A phenylalanine stands out on the face this binder covers: a greasy ring on a loop of the target, with a glutamate just before it and a strand leading away just after. The target is a bacterial Rieske protein, one of a family that carries a two-iron, two-sulfur cluster. The binder is a nanobody, a single antibody domain that reaches its target mainly through three loops.

Every structure and every verdict on binding below was computed by a structure prediction model, not measured in a laboratory.

Target sequence: MVNSQYQREFGTWIIRLQDGRFFAMESRCTHLGCTPSWMESQKKFKCPCHGSGYYITGLNFEGPAPRPMDRFKISIAEDGQLQVDKTIKYPGIPGRESNEVYPQSLLKA

Starting nanobody sequence: QVQLVESGGGSVQAGGSLRLSCVASGDISSIISMGWFRQAPGKEREGVAALLVFSGTTYYADSVKGRFTVSLDNAKNTVYLQMNSLKPEDTALYYCAANTILRIGSDPFSNFNYWGQGTQVTVSA

Predicted complex (target, then binder):
């Protein structure tokens, strides 16, 4: 499930995988920085500027994007709310799934 | 790491105007919001104005609405506070601040974790 509630105000998607784990992802195409849209029926992010496509994990699969979209550290704050620390970034690695490269980017809630 | 440097403080008569500037440097891309806070002698520090960097949405304390305007120049990484119709009650040390932590359910003046040194604003009657 892609939660877009925080994308419009903060440039960040909060995503819940089917196994219940969460991650936070920067809503910024890795080509030239446009904002991709989540296409729920097609289960993909699609960048309107040059046609880059990304899976729900942020892995790029089409178009000019050179690497997956970046993630941020997500955690549970002391008051029990989710928090995202944008100073701790997990940059997408070309050809690699960020779930595998950065298990620490995932939060089990 | 984010560094913040304020300028533009000074003395002015009631009814006057001042424009504060704050230049951000360092890890600029991590900044979610920037804001201005103030602290008068013997009082707790209070939020004055805040701006969400991504959306441009602004928030103001009730005591300054209609008189103060916060704005951002992305090209210069500079946030401004235009203060009009100043009152003696606006006398305070003004701080620029930045927030890099998105916390679900928090108010617009919470979670600021980087602070400038402050610039004094003095409004004489």
């Amino acid at each position: 499930m892609v939660n877009s509630q925080y994308q419009r105000e903060f440039g960040t998607w909060i995503i819940r995988l089917q196994d219940g784990r969460f991650f936070a992802m920067e809503s910024r195409c890795t080509h030239l920085g446009c904002t991709p849209s989540w296409m729920e029926s097609q289960k993909k992010f699609k960048c309107p500027c040059h046609g880059s496509g990304y899976y729900i994990t942020g892995l790029n699969f089409e178009g000019p994007a050179p690497r997956p979209m970046d993630r941020f550290k997500i955690s549970i704050a002391e008051d029990g709310q989710l928090q995202v620390d944008k100073t701790i970034k997990y940059p997408g690695i070309p050809g690699r799934e960020s779930n595998e490269v950065y298990p620490q980017s995932l939060l089990k809630a | 790491q984010v560094q913040l440097v304020e300028s533009g403080g000074g003395s002015v008569q009631a009814g006057g105007s001042l424009r504060l500037s704050c230049v951000a440097s360092g890890d600029i891309s991590s900044i979610i919001s920037m804001g201005w806070f103030r602290q008068a002698p013997g009082k707790e520090r209070e939020g004055v104005a805040a701006l969400l960097v991504f959306s441009g949405t602004t928030y103001y304390a009730d005591s300054v609405k209609g008189r103060f305007t916060v704005s951002l120049d992305n090209a210069k990484n500079t946030v401004y506070l235009q203060m009009n119709s100043l009152k003696p009650e606006d006398t305070a040390l003004y701080y620029c601040a930045a927030n890099t932590i998105l916390r679900i359910g928090s108010d617009p003046f919470s979670n600021f974790n980087y602070w400038g040194q402050g610039t004094q604003v003095t409004v004489s009657a």

Residues are numbered sequentially along each chain shown. The phenylalanine is Phe10 of the target. Around it lay the loop from Tyr6 to Gly11, the strand residues Thr12 and Ile14, a second strand from Gln81 to Asp85, and Lys86 and Thr87 just beyond. In the starting model, the binder's first loop put Ser30 and Ile32 near Lys86. Its second loop put Leu52, Phe54 and Ser55 against Glu9 and its neighbors. Its third loop ran along the second strand, with backbone hydrogen bonds from Leu102 to Val84 and from Ile104 to Leu82.

The first step made four swaps: aspartate in place of Ser55, methionine in place of Ile101, valine in place of Leu102 and serine in place of Tyr114. Ser55 touched the target's Glu9, Ile101 lay on Gln83 and Asp85, and Leu102 sat against Phe10 and Val84; Tyr114 had no steady contact. What these swaps did to predicted binding was weaken it, by a wide margin, so the starting design stayed the current lead. The model could not settle on a placement for the variant, so its contacts cannot be read. One plausible factor is that Asp55 would bring negative charge toward Glu9, but the four swaps cannot be separated.

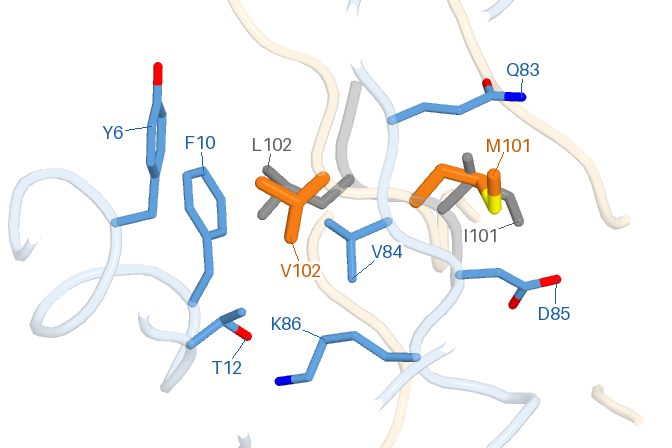
Valine in place of Leu102 and methionine in place of Ile101, with the old side chains gray, the new ones orange and the target's residues, including Phe10, Gln83 and Val84, blue. The close-ups each come from a single predicted structure, whose polar contacts are dashed; the text follows the consensus of the predictions, so the two can differ.

The next step put threonine in place of Ile28, arginine in place of Phe54 and glutamate in place of Asp107. Only Phe54 had steady contacts, lying across the target's Arg8, Glu9, Phe10 and Gly11. Against the current lead, the trio likely won on binding, and all three swaps were carried forward. The Arg54 side chain now hydrogen-bonded to the backbone of Gln7 and Arg8 while still resting on Glu9, Phe10 and Gly11. Arginine can form hydrogen bonds that phenylalanine's side chain cannot, which may have helped, though the trio was tested only together.

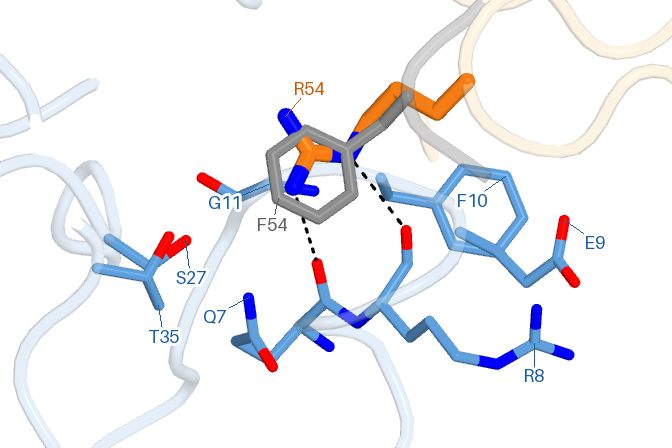
Arginine in place of Phe54, near the target's Gln7, Arg8, Glu9, Phe10 and Gly11.

Four more swaps followed: aspartate in place of Ser29, alanine in place of Ser33, alanine in place of Ser106 and valine in place of Pro108. None of the old residues held a steady contact with the target. The model said the set strengthened the interface with the target, and it joined the current lead. The new residues made no steady contacts either, so the contacts do not explain the gain.

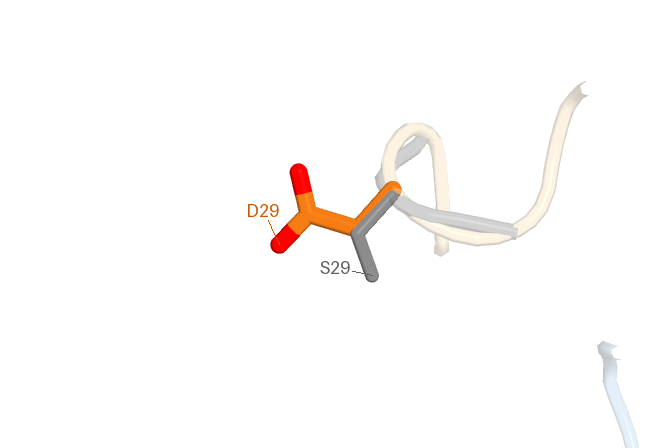
Aspartate in place of Ser29, with no target residue close enough to be drawn.

The next step was a single swap, arginine in place of Ser55 in the second loop, where the serine hydrogen-bonded to the target's Glu9. What it did to predicted binding was strengthen it, and Arg55 was kept in the current lead. The longer side chain lay against both Arg8 and Glu9. Leu52 regained contact with Phe10, and Thr57 now hydrogen-bonded to Glu9. Attraction between arginine's positive charge and Glu9's negative one probably outweighed the repulsion from Arg8.

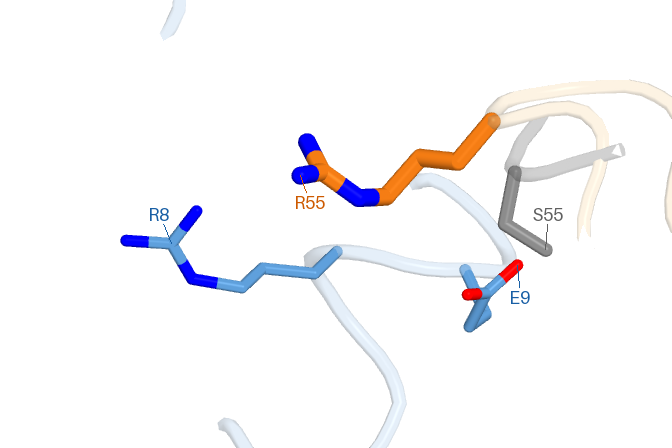
Arginine in place of Ser55, beside the target's Arg8 and Glu9.

Thr57, newly bonded to Glu9, was then changed by itself, with aspartate in place of Thr57. Against the current lead, the swap likely lost on binding, and Thr57 stayed. The hydrogen bond was gone, Asp57 sat close to Glu9, and Leu52 lost its touch on Phe10. Two negative charges side by side probably repelled each other.

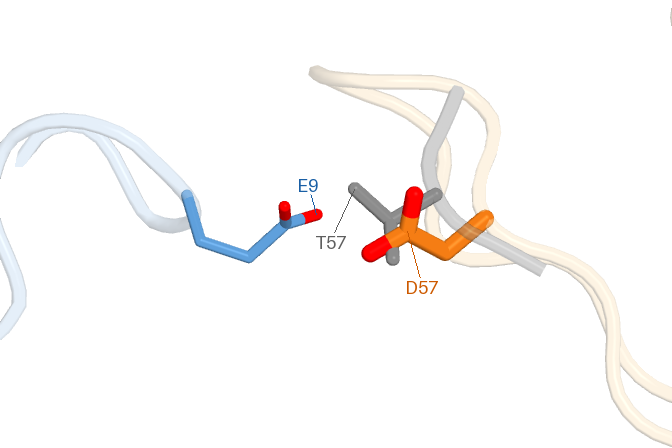
Aspartate in place of Thr57, facing the target's Glu9.

Attention moved to the third loop, with tryptophan in place of Leu102. The leucine sat among the target's Tyr6, Phe10 and Thr12, and its backbone hydrogen-bonded to Val84. The model said the swap greatly weakened the interface with the target, so Leu102 remained. Yet Trp102 kept every one of those contacts and added Ile14 and the side of Val84. The contact list does not show the cost; tryptophan's bulk may simply have been too much for the space.

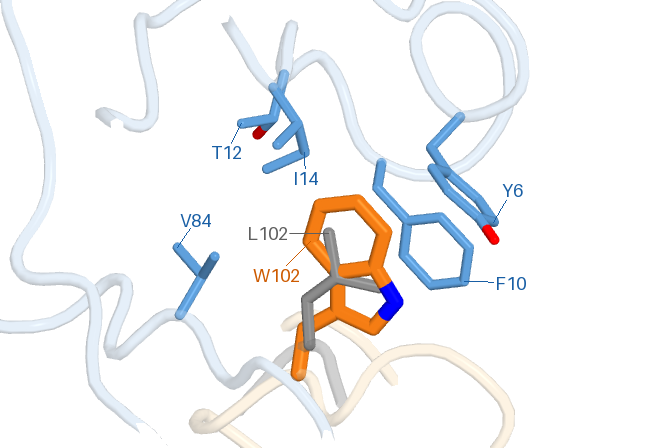
Tryptophan in place of Leu102, among the target's Tyr6, Phe10, Thr12, Ile14 and Val84.

The next step made four swaps: isoleucine in place of Thr28, serine in place of Arg55, serine in place of Thr57 and serine in place of Ala106. Arg55 lay on Arg8 and Glu9, and Thr57 hydrogen-bonded to Glu9; the other two had no steady contacts. What the set did to predicted binding was weaken it badly, and the current lead stood. Ser55 hydrogen-bonded to Glu9, but Ser57 hardly met it, and Ser30 lost its hydrogen bond to the backbone of Lys86. Losing arginine's positive charge beside Glu9 probably contributed, though the swaps came as a group.

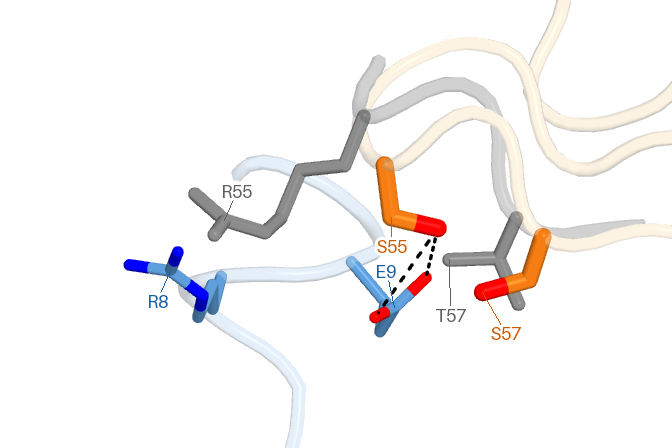
Serine in place of Arg55 and serine in place of Thr57, near the target's Arg8 and Glu9.

Two swaps came next: threonine in place of Val53 and glycine in place of Arg103. Val53 had no steady contact, while Arg103 lay on the target's Ala77 and Gln83 and hydrogen-bonded to Gln83. Against the current lead, the pair likely won on binding, and both were carried forward. Gly103 made only faint contact with the second strand. Its neighbors did more: Ile104 reached Ile14, the backbone of Gly105 hydrogen-bonded to Tyr6, and Asn111 hydrogen-bonded to Gln81. Removing a large side chain may have let the loop settle closer, but the pair was not split.

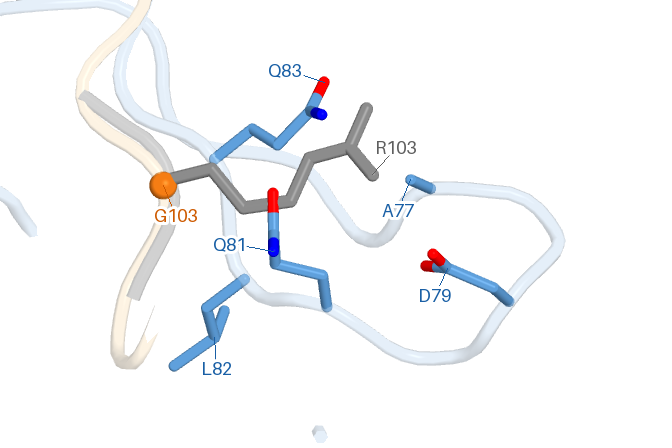
Glycine in place of Arg103, near the target's Ala77, Asp79, Gln81, Leu82 and Gln83.

The first loop was probed with tyrosine in place of Ile32, which rested on the target's Phe10 and Lys86. The model said the swap greatly weakened the interface with the target, and Ile32 stayed. Tyr32 touched the same two residues, but Leu102 lost Thr12 and Asn111 lost its hydrogen bond to Gln83. Tyrosine is larger than isoleucine, and its extra size may have disturbed the fit nearby.

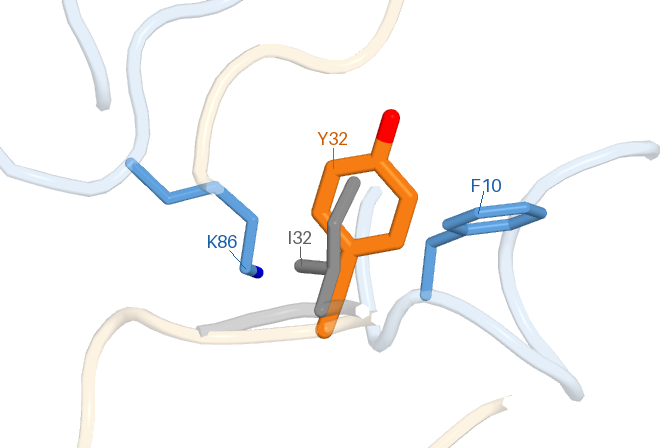
Tyrosine in place of Ile32, against the target's Phe10 and Lys86.

Three swaps followed: glutamine in place of Arg54, glutamate in place of Arg55 and asparagine in place of Thr100. Arg54 hydrogen-bonded to the backbone of Arg8 and lay on Glu9, Phe10 and Gly11. Arg55 formed a salt bridge with Glu9, and Thr100 paired with Lys86 through its backbone and touched Thr87. What the trio did to predicted binding was weaken it severely, leaving the current lead unchanged. Gln54 still bonded to the loop's backbone but lost Phe10 and Gly11, while Asn100 kept its predecessor's contacts. Glu55 replaced attraction to Glu9 with like charge, a likely part of the loss.

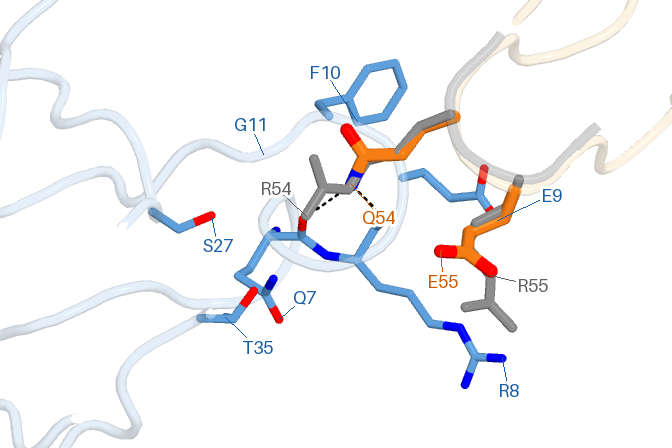
Glutamine in place of Arg54 and glutamate in place of Arg55, near the target's Arg8, Glu9, Phe10 and Gly11.

The next step put leucine in place of Ile32, lysine in place of Arg54 and glutamine in place of Leu102. Ile32 lay on Phe10 and Lys86, Arg54 held the Arg8 backbone, and Leu102 nestled among Tyr6, Phe10, Thr12 and Val84. Against the current lead, the trio likely lost on binding, and by a lot, so none was kept. Leu32 kept its contacts, Lys54 lost the backbone hydrogen bond, and Gln102 gained one to Thr12 but lost Tyr6. A polar side chain in Leu102's largely greasy surroundings may have been costly.

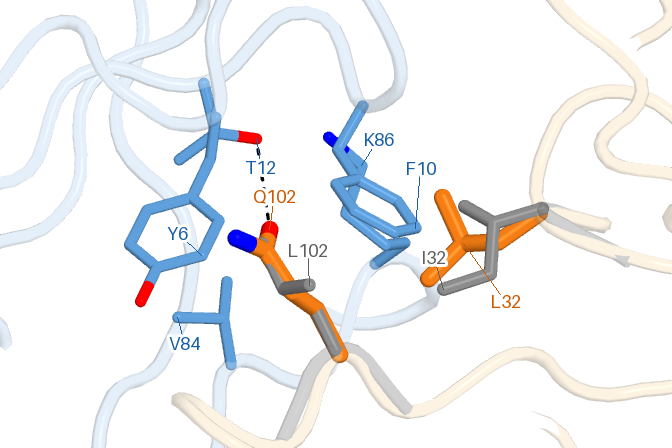
Glutamine in place of Leu102 and leucine in place of Ile32, near the target's Tyr6, Phe10, Thr12, Val84 and Lys86.

Two neighbors then changed together, with tyrosine in place of Gly103 and arginine in place of Ile104. Gly103 only grazed the second strand, whereas Ile104 sat on Tyr6, Ile14 and Leu82. The model said the pair greatly weakened the interface with the target, and the lead held. Tyr103 found Ala77 and Gln81 and hydrogen-bonded to Asp79. Arg104 kept only its backbone pairing with Leu82, and the hydrogen bonds from Gly105 and Asn111 vanished. A charged side chain was probably a poor substitute for isoleucine in that greasy spot.

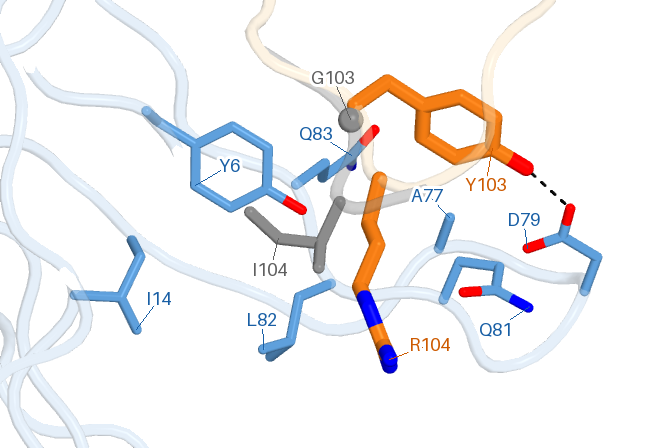
Arginine in place of Ile104 and tyrosine in place of Gly103, near the target's Tyr6, Ile14, Asp79 and Leu82.

Four swaps came next: leucine in place of Ile32, tyrosine in place of Arg55, leucine in place of Thr57 and methionine in place of Ile101. Ile32 touched Phe10 and Lys86, Arg55 and Thr57 both bonded to Glu9, and Ile101 lay on Gln83 and Asp85. What the set did to predicted binding was weaken it heavily, and the current lead was retained. Leu32 lost Lys86, Tyr55 touched only Arg8, and Leu57 merely rested on Glu9; Met101 kept its contacts. Glu9 had lost both its salt bridge and a hydrogen bond, which probably mattered.

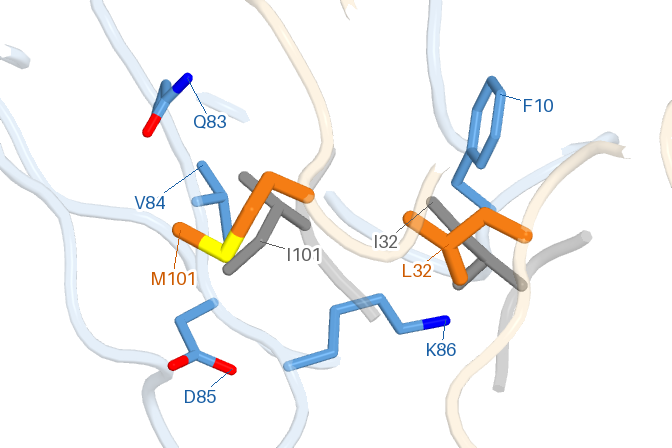
Methionine in place of Ile101 and leucine in place of Ile32, near the target's Phe10, Gln83, Asp85 and Lys86.

Another four followed: glycine in place of Arg54, serine in place of Arg55, phenylalanine in place of Ile101 and threonine in place of Ile104. The two arginines held Arg8 and Glu9, Ile101 covered Gln83 and Asp85, and Ile104 filled the space by Tyr6, Ile14 and Leu82. Against the current lead, the set likely lost on binding by a wide margin, and it was dropped. The model gave no dependable placement, so no new contacts can be described. Losing two positive charges near Glu9 is one likely factor among several.

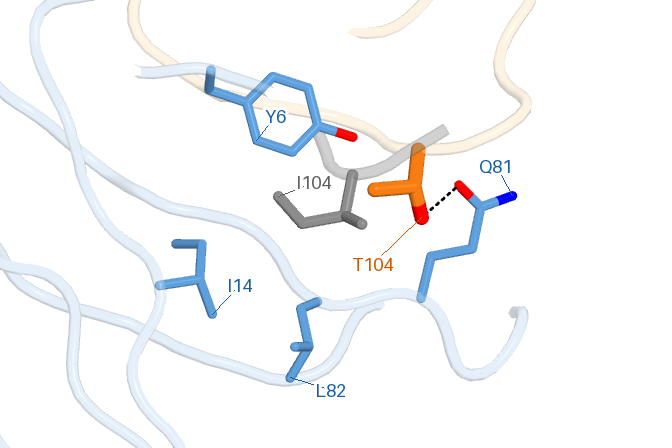
Threonine in place of Ile104, near the target's Tyr6, Ile14, Gln81 and Leu82.

The third loop then took four swaps: methionine in place of Leu102, histidine in place of Gly103, leucine in place of Ala106 and histidine in place of Asn111. Leu102 sat among Tyr6, Phe10, Thr12 and Val84, and Asn111 hydrogen-bonded to Gln81 and Gln83; Gly103 and Ala106 made only light contact. The model said the set greatly weakened the interface with the target, and the lead was unchanged. Met102 kept its contacts and added Ile14, and His103 lay on Gln83. His111 touched nothing steadily, Ile104 lost Ile14, and Gly105 lost Tyr6. Bulkier side chains at 103 and 106 may have pushed the loop out of place.

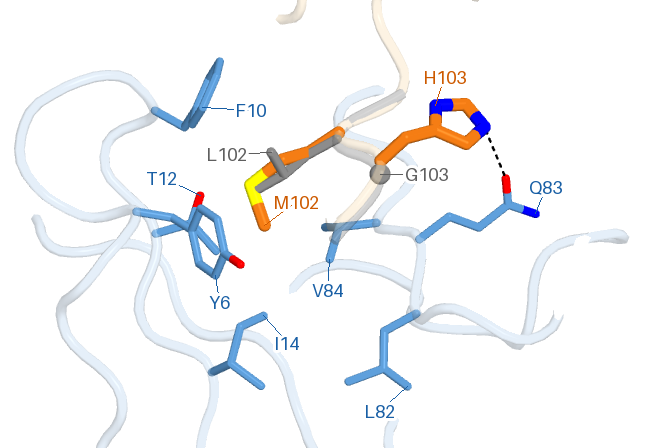
Methionine in place of Leu102 and histidine in place of Gly103, near the target's Phe10, Ile14, Gln83 and Val84.

A milder pair came next, with leucine in place of Ile101 and glutamine in place of Asn111. Ile101 lay on Gln83 and Asp85, and Asn111 hydrogen-bonded to Gln81 and Gln83. What the pair did to predicted binding was weaken it, and neither swap was kept. Leu101 held the same contacts, but Gln111 only brushed Gln83. Glutamine has the same amide as asparagine on a longer chain, which may have placed it poorly.

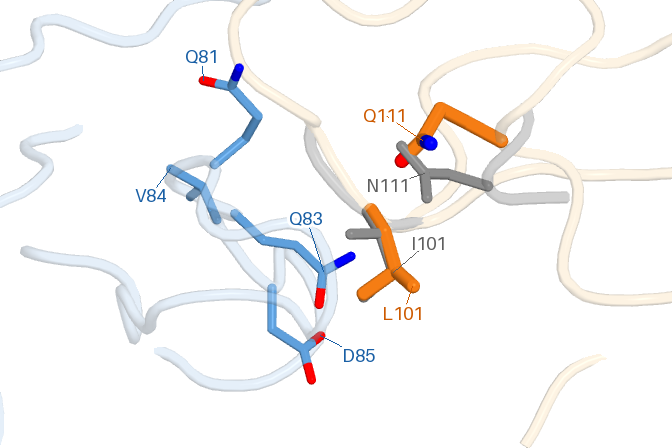
Leucine in place of Ile101 and glutamine in place of Asn111, near the target's Gln81, Gln83 and Asp85.

Ile101 was then changed by itself, with histidine in place of Ile101, again starting from contacts with Gln83 and Asp85. Against the current lead, the swap likely lost on binding, and Ile101 stayed. His101 still lay on Asp85 but no longer met Gln83. Histidine is more polar than isoleucine and probably made a poorer greasy contact here.

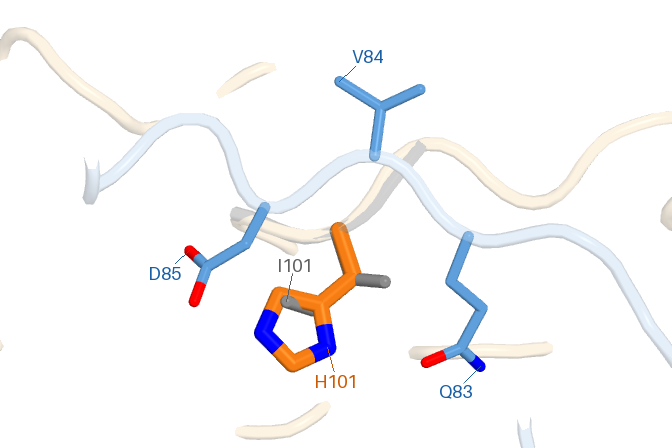
Histidine in place of Ile101, near the target's Gln83, Val84 and Asp85.

The best design was therefore the lead set when Thr53 and Gly103 came in. It also carried Thr28, Asp29, Ala33, Arg54, Arg55, Ala106, Glu107 and Val108, and its predicted binding was far better than the starting design's.

Final nanobody sequence: QVQLVESGGGSVQAGGSLRLSCVASGDTDSIIAMGWFRQAPGKEREGVAALLTRRGTTYYADSVKGRFTVSLDNAKNTVYLQMNSLKPEDTALYYCAANTILGIGAEVFSNFNYWGQGTQVTVSA

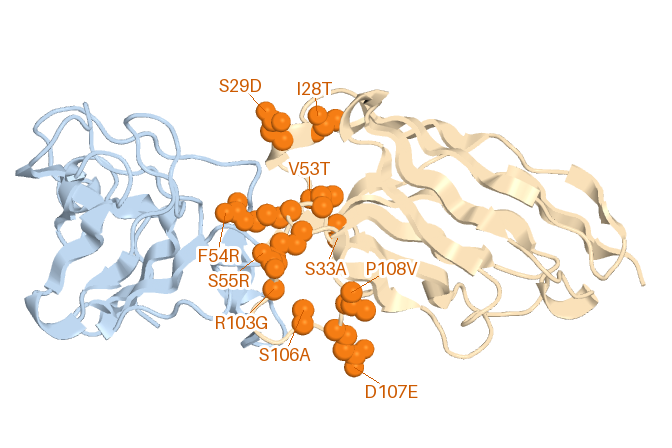
The whole final complex, with the target pale blue, the binder pale orange and the side chains that differ from the start shown as orange spheres.

What this target wants, as far as the predictions go, is positive charge at one end of the site and a snug greasy fit at the other. Around the target's Glu9, they favor arginine at binder position 55, the clearest lesson because that swap won alone. They also favor threonine at 57, where aspartate lost alone, and arginine at 54, though that position was only ever changed in company. Negative charge near Glu9 is best avoided.

Around Phe10 and the second strand, the predictions favor keeping isoleucine at 32, 101 and 104 and leucine at 102. Tyrosine at 32, histidine at 101 and tryptophan at 102 each lost alone; the evidence at 104 comes only from groups. Keeping a contact was not enough, since several losing side chains touched the same residues as those they replaced. Glycine at 103 and asparagine at 111 also look worth keeping, with less certainty because their swaps were always grouped. The gain from the swaps at 29, 33, 106 and 108 remains unexplained by contacts, a reminder that a useful change need not touch the target.